Nanobody binding to an mRNA interferase from Eubacteriales

This site on an mRNA interferase from Eubacteriales posed a mixed chemical problem. Aliphatic side chains lay among acidic and basic ones, so a binder had to cover nonpolar surface while accommodating charges and exposed backbone. All structures and binding effects described here came from computation rather than measurement.

Target sequence: MRIKRGDVYLADLDDRFGSEQIGVRPVVILQNDKGNKYAPTVTVAPITTKIHKNLPTHVLICNIGGIKRKSVILCEQITTVDKNRLLTYMGKIDNRTMNTKVRRCLEIQLDLTFHKNHRGRYRR

Starting nanobody: QLQLVESGGGLVQAGGSMRLSCAASRNIRNYVVGWHRQAPGKQRELVAKIYGSITIYADSVKGRFTISRDNTKNTVYLQMNSLKVEDTAVYYCAAYDIDEEEYYWGQGTQVTVSS

In silico complex, binder last:
Amino acid sequence: MRIKRGDVYLADLDDRFGSEQIGVRPVVILQNDKGNKYAPTVTVAPITTKIHKNLPTHVLICNIGGIKRKSVILCEQITTVDKNRLLTYMGKIDNRTMNTKVRRCLEIQLDLTFHKNHRGRYRR
Amino acid sequence: QLQLVESGGGLVQAGGSMRLSCAASRNIRNYVVGWHRQAPGKQRELVAKIYGSITIYADSVKGRFTISRDNTKNTVYLQMNSLKVEDTAVYYCAAYDIDEEEYYWGQGTQVTVSS
Repeated sequence: MRIKRGDVYLADLDDRFGSEQIGVRPVVILQNDKGNKYAPTVTVAPITTKIHKNLPTHVLICNIGGIKRKSVILCEQITTVDKNRLLTYMGKIDNRTMNTKVRRCLEIQLDLTFHKNHRGRYRR
Repeated sequence: QLQLVESGGGLVQAGGSMRLSCAASRNIRNYVVGWHRQAPGKQRELVAKIYGSITIYADSVKGRFTISRDNTKNTVYLQMNSLKVEDTAVYYCAAYDIDEEEYYWGQGTQVTVSS
């Protein structure tokens, strides 16, 4: 399995051991490709068709990465999963979307942009 | 609405075999279909599931149980071999619609393994 950043996989996020969780869903690979090559795990964001809120960490997508329905990448729900949970390749999100919309939402989620844009006062 | 009907449960001696069937009311190609079980006083747990050619098993049943599907009959099977008393439970068929993110459940079938 050759996993690359921006790939979309159907992933099994269910607990295998007796807790019921709803969790077979698409995920987008966020991890850098060196990590994708070496690590037994990957960092992903889940994709859902159930849009309850419009958060600044959501990336709206349609007809991209093998996603056919109007869906949202949940950048506030990034997680690390074992590669064995990746079931099937669905497609790839283009580099422009990954480097602009997805990047921006991750910077918001992780408070990266705000630290650089404040004049140092709030961070301290 | 997708409807699921289980069959094949009953009483079996420890060490024996049994096959469960789950008949779906329509095409199940776009569903993750599987079996869960619930023993008295315990939480429902995954037994096995299948999506396309991909199969996933709970550790407690690996090597003993086999899940398979017949797309022409819209039916999923659970072959249970080397049955143990601890396999006694109500077995539920479940189908997960990936696109709608919805579960559909059967009514369950009792499997009782006697020593």

Numbering ran sequentially along each chain, without an antibody scheme. In the starting model, the binder's Val32 and Tyr96 rested on target Val24, its Tyr51 and Ile98 on target Leu10, and its Ile54 on target Leu87. Salt bridges joined binder Lys49 to target Asp12 and Asp14, binder Glu100 to target Arg69, and binder Glu101 to target Arg25. Each step changed the working design, meaning the best nanobody up to that point.

In silico, the first step, arginine in place of Tyr96 in CDR3, lowered affinity. The tyrosine had lain against target Val24 and hydrogen-bonded to its backbone, whereas the variant had no reliable pose. A charged group probably suited this nonpolar spot poorly.

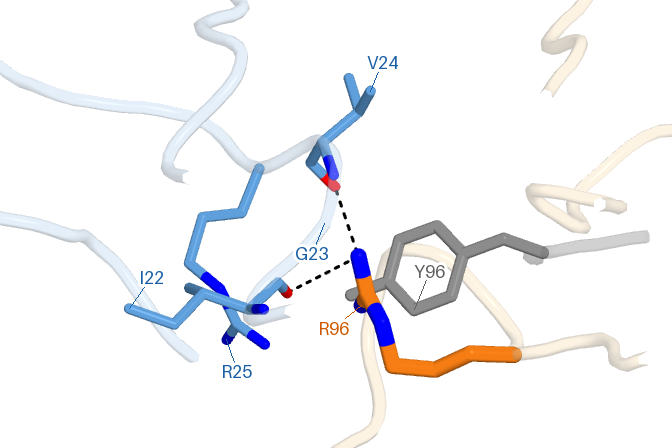
Arginine in place of Tyr96 near target Ile22, Gly23, Val24 and Arg25, with the old side chain gray, the new one orange and target residues blue. The close-ups each come from a single predicted structure, whose polar contacts are dashed; the text goes by what most predictions agree on, which may be fewer bonds.

The variant with methionine in place of Tyr96 and leucine in place of Ile98 was predicted to bind worse. The original CDR3 residues had covered target Val24 and Leu10. Their replacements were nonpolar but could not be placed with confidence, and neither could be blamed alone.

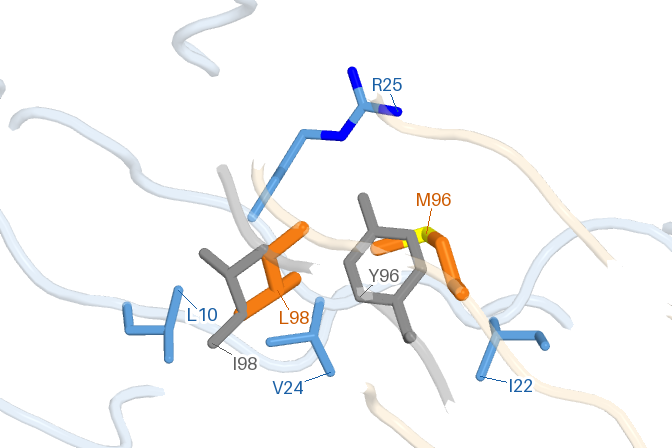
Methionine in place of Tyr96 and leucine in place of Ile98, near target Leu10 and Val24.

With aspartate in place of Tyr31 in CDR1 and leucine in place of Ile98, the binder was expected to bind less strongly. Tyr31 had made no lasting contact, while Ile98 had touched target Leu10. No dependable pose emerged to explain the loss, and the starting nanobody remained the working design.

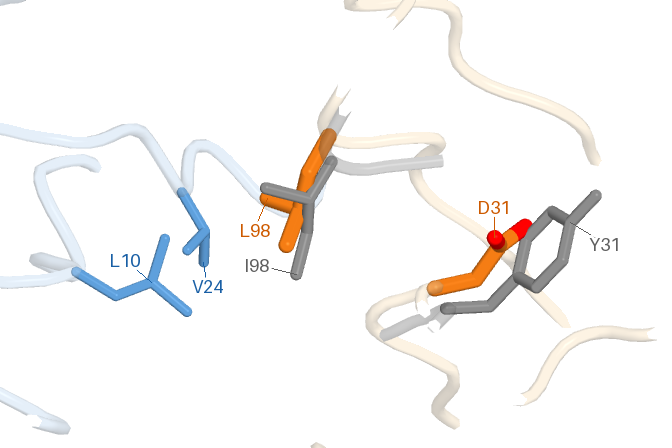
Aspartate in place of Tyr31 and leucine in place of Ile98, with target Leu10 and Val24.

In silico, leucine in place of Tyr96 raised affinity, and this variant became the working design. Leucine gave up the backbone hydrogen bond but touched target Ile22 as well as Val24. Binder Val32 also reached target Ile22, and binder Lys49 gained contact with target Val24 and a hydrogen bond to the Ile22 backbone. Better nonpolar packing apparently outweighed the further loss of hydrogen bonds from binder Asp99 and Tyr103 to target Thr49 and Asp14.

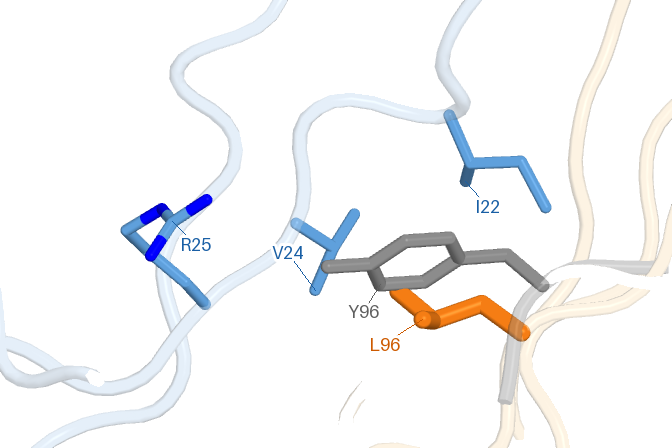
Leucine in place of Tyr96, near target Ile22, Val24 and Arg25.

The variant with proline in place of Ile98 was predicted to bind far worse than the new working design. Isoleucine had rested against target Leu10 and Pro26, and the variant had no trustworthy pose. Proline's constrained backbone may have distorted CDR3.

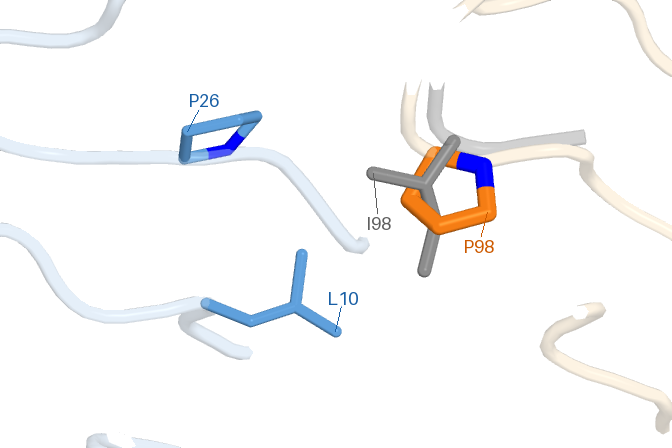
Proline in place of Ile98, near target Leu10 and Pro26.

Given valine in place of Ile98 and serine in place of Glu101, the binder was expected to bind much less strongly. Glu101 in CDR3 had paired with target Arg25, hydrogen-bonded to Thr48 and Thr49, and leaned on Lys50. Serine lacked the charge and reach for that role, but the pose was uncertain and the smaller valine could also have contributed.

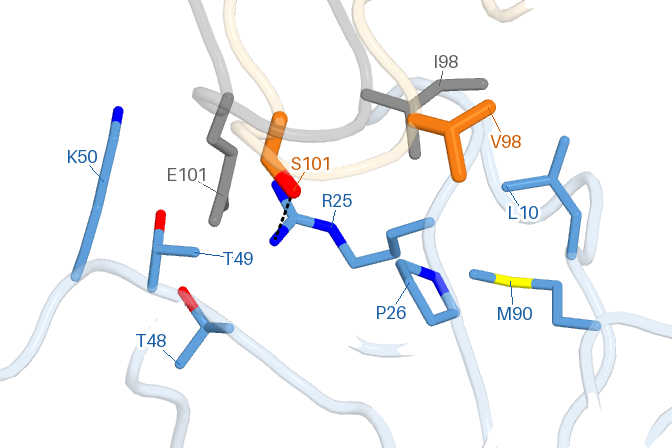
Valine in place of Ile98 and serine in place of Glu101, near target Leu10, Arg25, Thr48 and Thr49.

In silico, threonine in place of Ser53 in CDR2 and isoleucine in place of Glu100 in CDR3 left affinity about the same. Position 53 made no steady contact either way. Isoleucine lost the salt bridge to target Arg69 but still lay against it, suggesting that the charge pair added little. Neither change was kept.

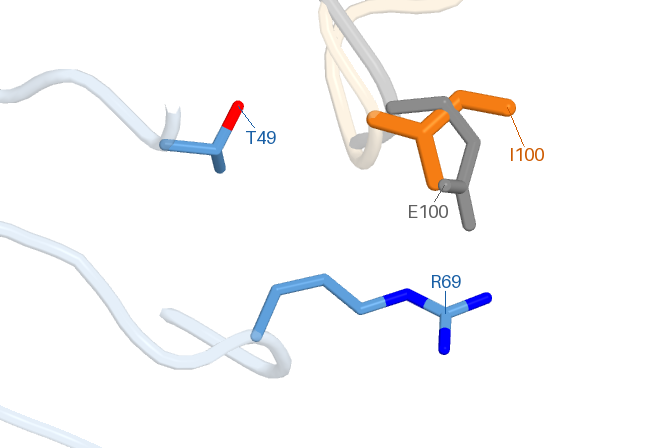
Isoleucine in place of Glu100, near target Thr49 and Arg69.

The variant with proline in place of Glu101 and phenylalanine in place of Tyr103 was predicted to bind far worse. It lacked both the carboxylate that had engaged target Arg25, Thr48 and Thr49 and the hydroxyl of a CDR3 ring that had touched target Gln21 and Ile22. Its pose was unresolved, and the two effects could not be separated.

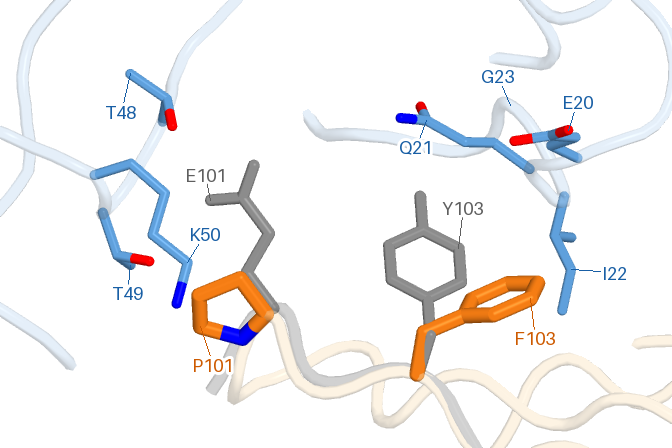
Proline in place of Glu101 and phenylalanine in place of Tyr103, laid onto the earlier pose near target Gln21, Ile22, Thr48 and Thr49.

With leucine in place of Glu100, the binder was expected to bind about as strongly as before. Leucine stayed against target Arg69 without a salt bridge, so contact with the arginine seemed to suffice. The working design kept its glutamate.

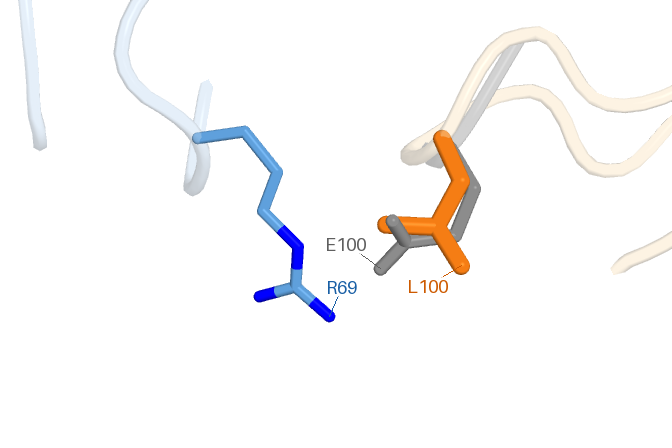
Leucine in place of Glu100, near target Arg69.

In silico, proline in place of Ile56 in CDR2 and tyrosine in place of Leu96 lowered affinity sharply. Ile56 had touched target Asp12 and Leu87, and Leu96 had covered target Ile22 and Val24. The variant could not be placed reliably. Tyrosine undid the earlier gain, and the size of the drop suggested an added cost from proline.

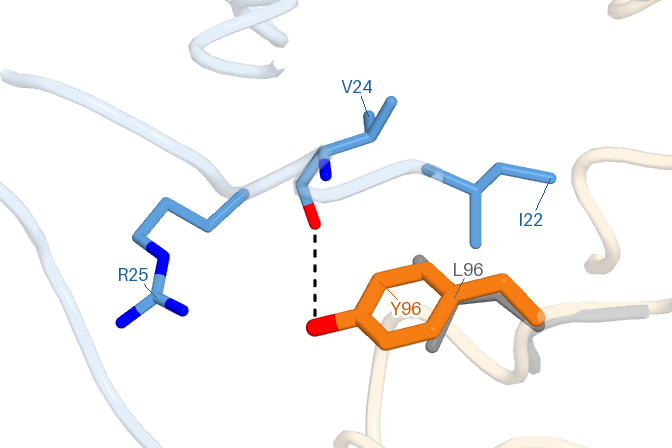
Tyrosine in place of Leu96, near target Ile22, Val24 and Arg25.

The variant with aspartate in place of Lys49 in CDR2 and leucine in place of Ile98 was predicted to bind far worse. Lysine had formed a salt bridge with target Asp12, which an aspartate would probably repel. No clear pose supported that inference, however, and binder Ile98's fit against target Leu10 and Pro26 may also have suffered.

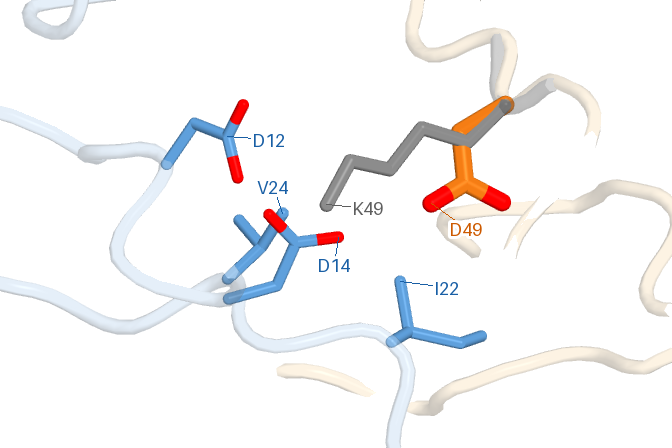
Aspartate in place of Lys49, laid onto the earlier pose near target Asp12, Asp14, Ile22 and Val24.

Given aspartate in place of Arg29 in CDR1, the binder was expected to bind about equally well. Neither residue held a steady contact with the target, which probably explained why the charge reversal was tolerated. The change was not carried forward.

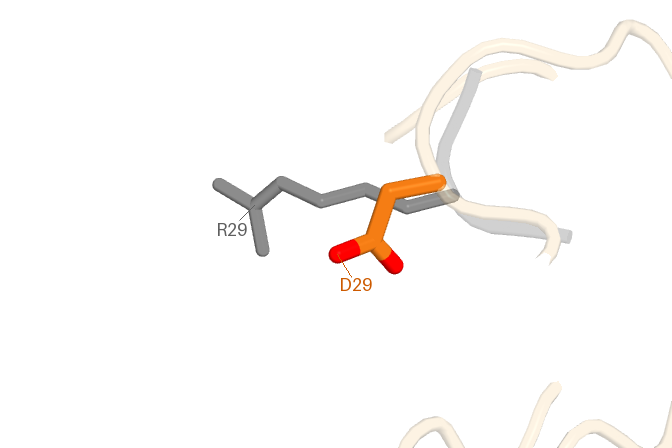
Aspartate in place of Arg29, with no target residue close enough to draw.

In silico, methionine in place of Tyr51 in CDR2 lowered affinity. Tyrosine had touched target Leu10 and Thr88, while methionine kept Leu10 and traded Thr88 for Leu87. A flat, rigid ring may have covered these strand residues better than a flexible chain.

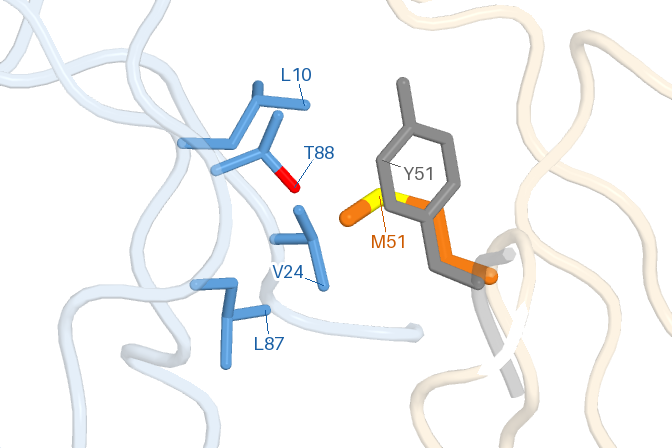
Methionine in place of Tyr51, near target Leu10, Leu87 and Thr88.

The variant with leucine in place of Glu101 was predicted to bind far worse. Leucine could neither pair with target Arg25 nor accept hydrogen bonds from Thr48 and Thr49 through its side chain, and no convincing pose remained. This step isolated position 101 and implied that losing the glutamate could have accounted for both earlier losses involving it.

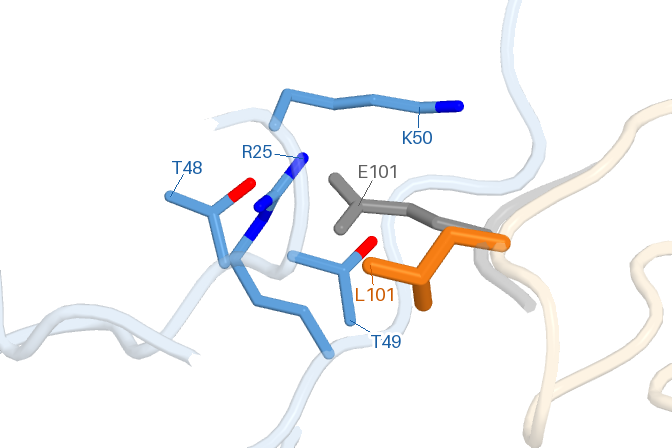
Leucine in place of Glu101, laid onto the earlier pose near target Arg25, Thr48, Thr49 and Lys50.

With isoleucine alone in place of Glu100, the binder was expected to bind roughly as strongly. The salt bridge disappeared, and isoleucine only grazed target Thr49, Lys50 and Arg69, so even close packing seemed dispensable here. The working design stayed as it was.

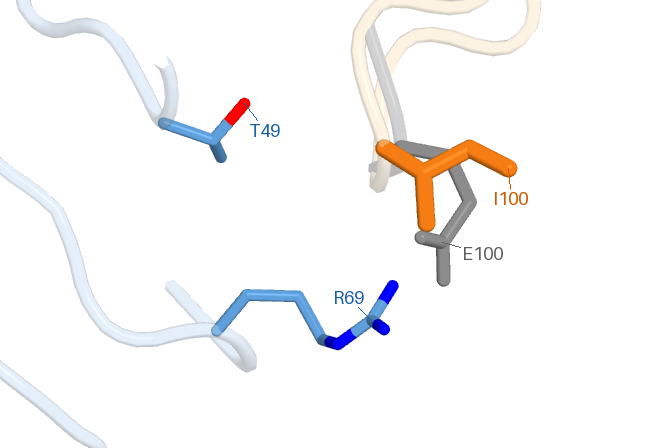
Isoleucine in place of Glu100, beside target Thr49 and Arg69.

In silico, phenylalanine in place of Val32 in CDR1 and proline in place of Tyr103 greatly lowered affinity. Valine had sat against target Ile22 and Val24, and tyrosine against target Gln21 and Ile22. Crowding by phenylalanine or a bend from proline could have been responsible, but the pose was too uncertain to tell.

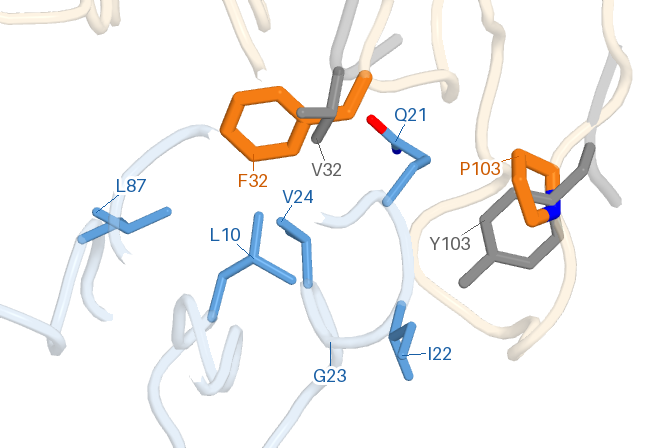
Phenylalanine in place of Val32 and proline in place of Tyr103, near target Gln21, Ile22 and Val24.

The variant with tryptophan in place of Leu96 and leucine in place of Ile98 was predicted to bind far better and became the working design. Tryptophan spanned target Ile22, Gly23 and Val24 and hydrogen-bonded to the Val24 backbone, combining broad packing with a polar anchor. The pose shifted, and binder residue 98 moved from target Leu10 and Pro26 to Val24. Binder Ile54 gained target Thr88, and binder Asp99 met target Arg69 and regained its backbone hydrogen bond to Thr49. Binder Val32 and Lys49 lost the contacts they had gained with Leu96.

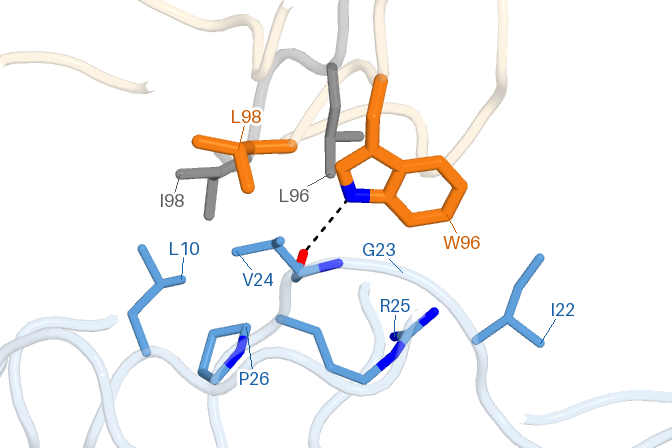
Tryptophan in place of Leu96 and leucine in place of Ile98, near target Leu10, Ile22, Gly23 and Val24.

With tyrosine in place of Trp96, the binder was expected to bind much less strongly. Tyrosine touched only target Gly23, losing Ile22, Val24 and the hydrogen bond. Because binder Leu98 stayed, this step showed that tryptophan itself mattered, probably because its larger ring could cover the patch and reach the backbone at once.

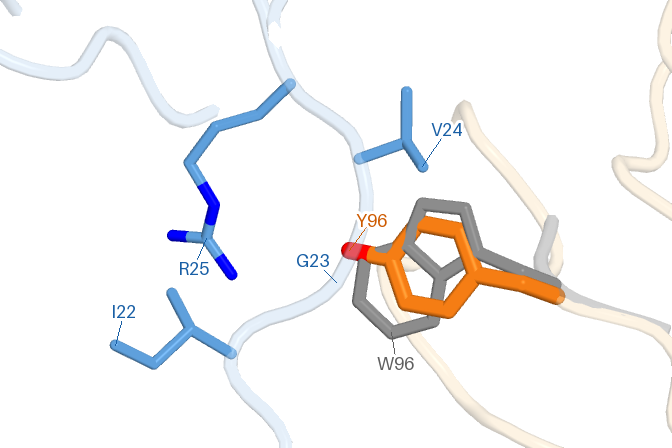
Tyrosine in place of Trp96, near target Ile22, Gly23, Val24 and Arg25.

The best design overall carried tryptophan in place of Tyr96 and leucine in place of Ile98. It was predicted to bind far better than the start, with moderate confidence in the modelled interface.

Final sequence: QLQLVESGGGLVQAGGSMRLSCAASRNIRNYVVGWHRQAPGKQRELVAKIYGSITIYADSVKGRFTISRDNTKNTVYLQMNSLKVEDTAVYYCAAWDLDEEEYYWGQGTQVTVSS

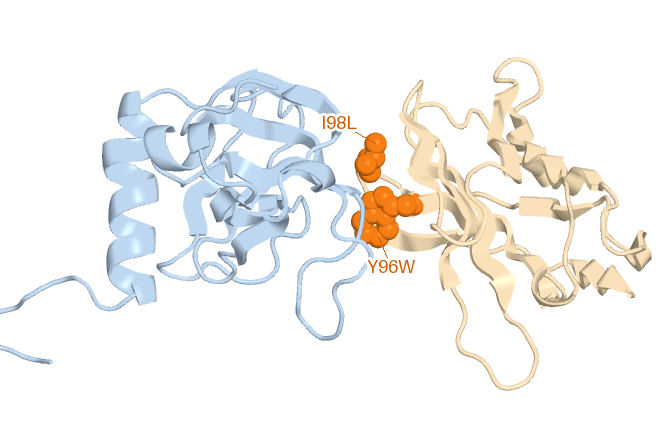
The whole final complex, with the target pale blue, the binder pale orange and the changed side chains as orange spheres.

The predictions favored two anchors in the binder's CDR3: tryptophan at 96, lying across target Ile22 to Val24 and bonding to the backbone, and glutamate at 101, engaging target Arg25, Thr48 and Thr49. They also preferred tyrosine to methionine at 51, over target Leu10. Less directly, paired changes supported keeping the binder's positive Lys49 opposite target Asp12 and Asp14, its compact Val32, its nonpolar Ile56 and its Tyr103. Leucine at 98 accompanied the best result but was never tested alone. Binder positions 29, 53 and 100 tolerated the changes tried. The predictions disfavored arginine or a return to tyrosine at 96, every replacement of Glu101, and every variant that put proline at a contact position.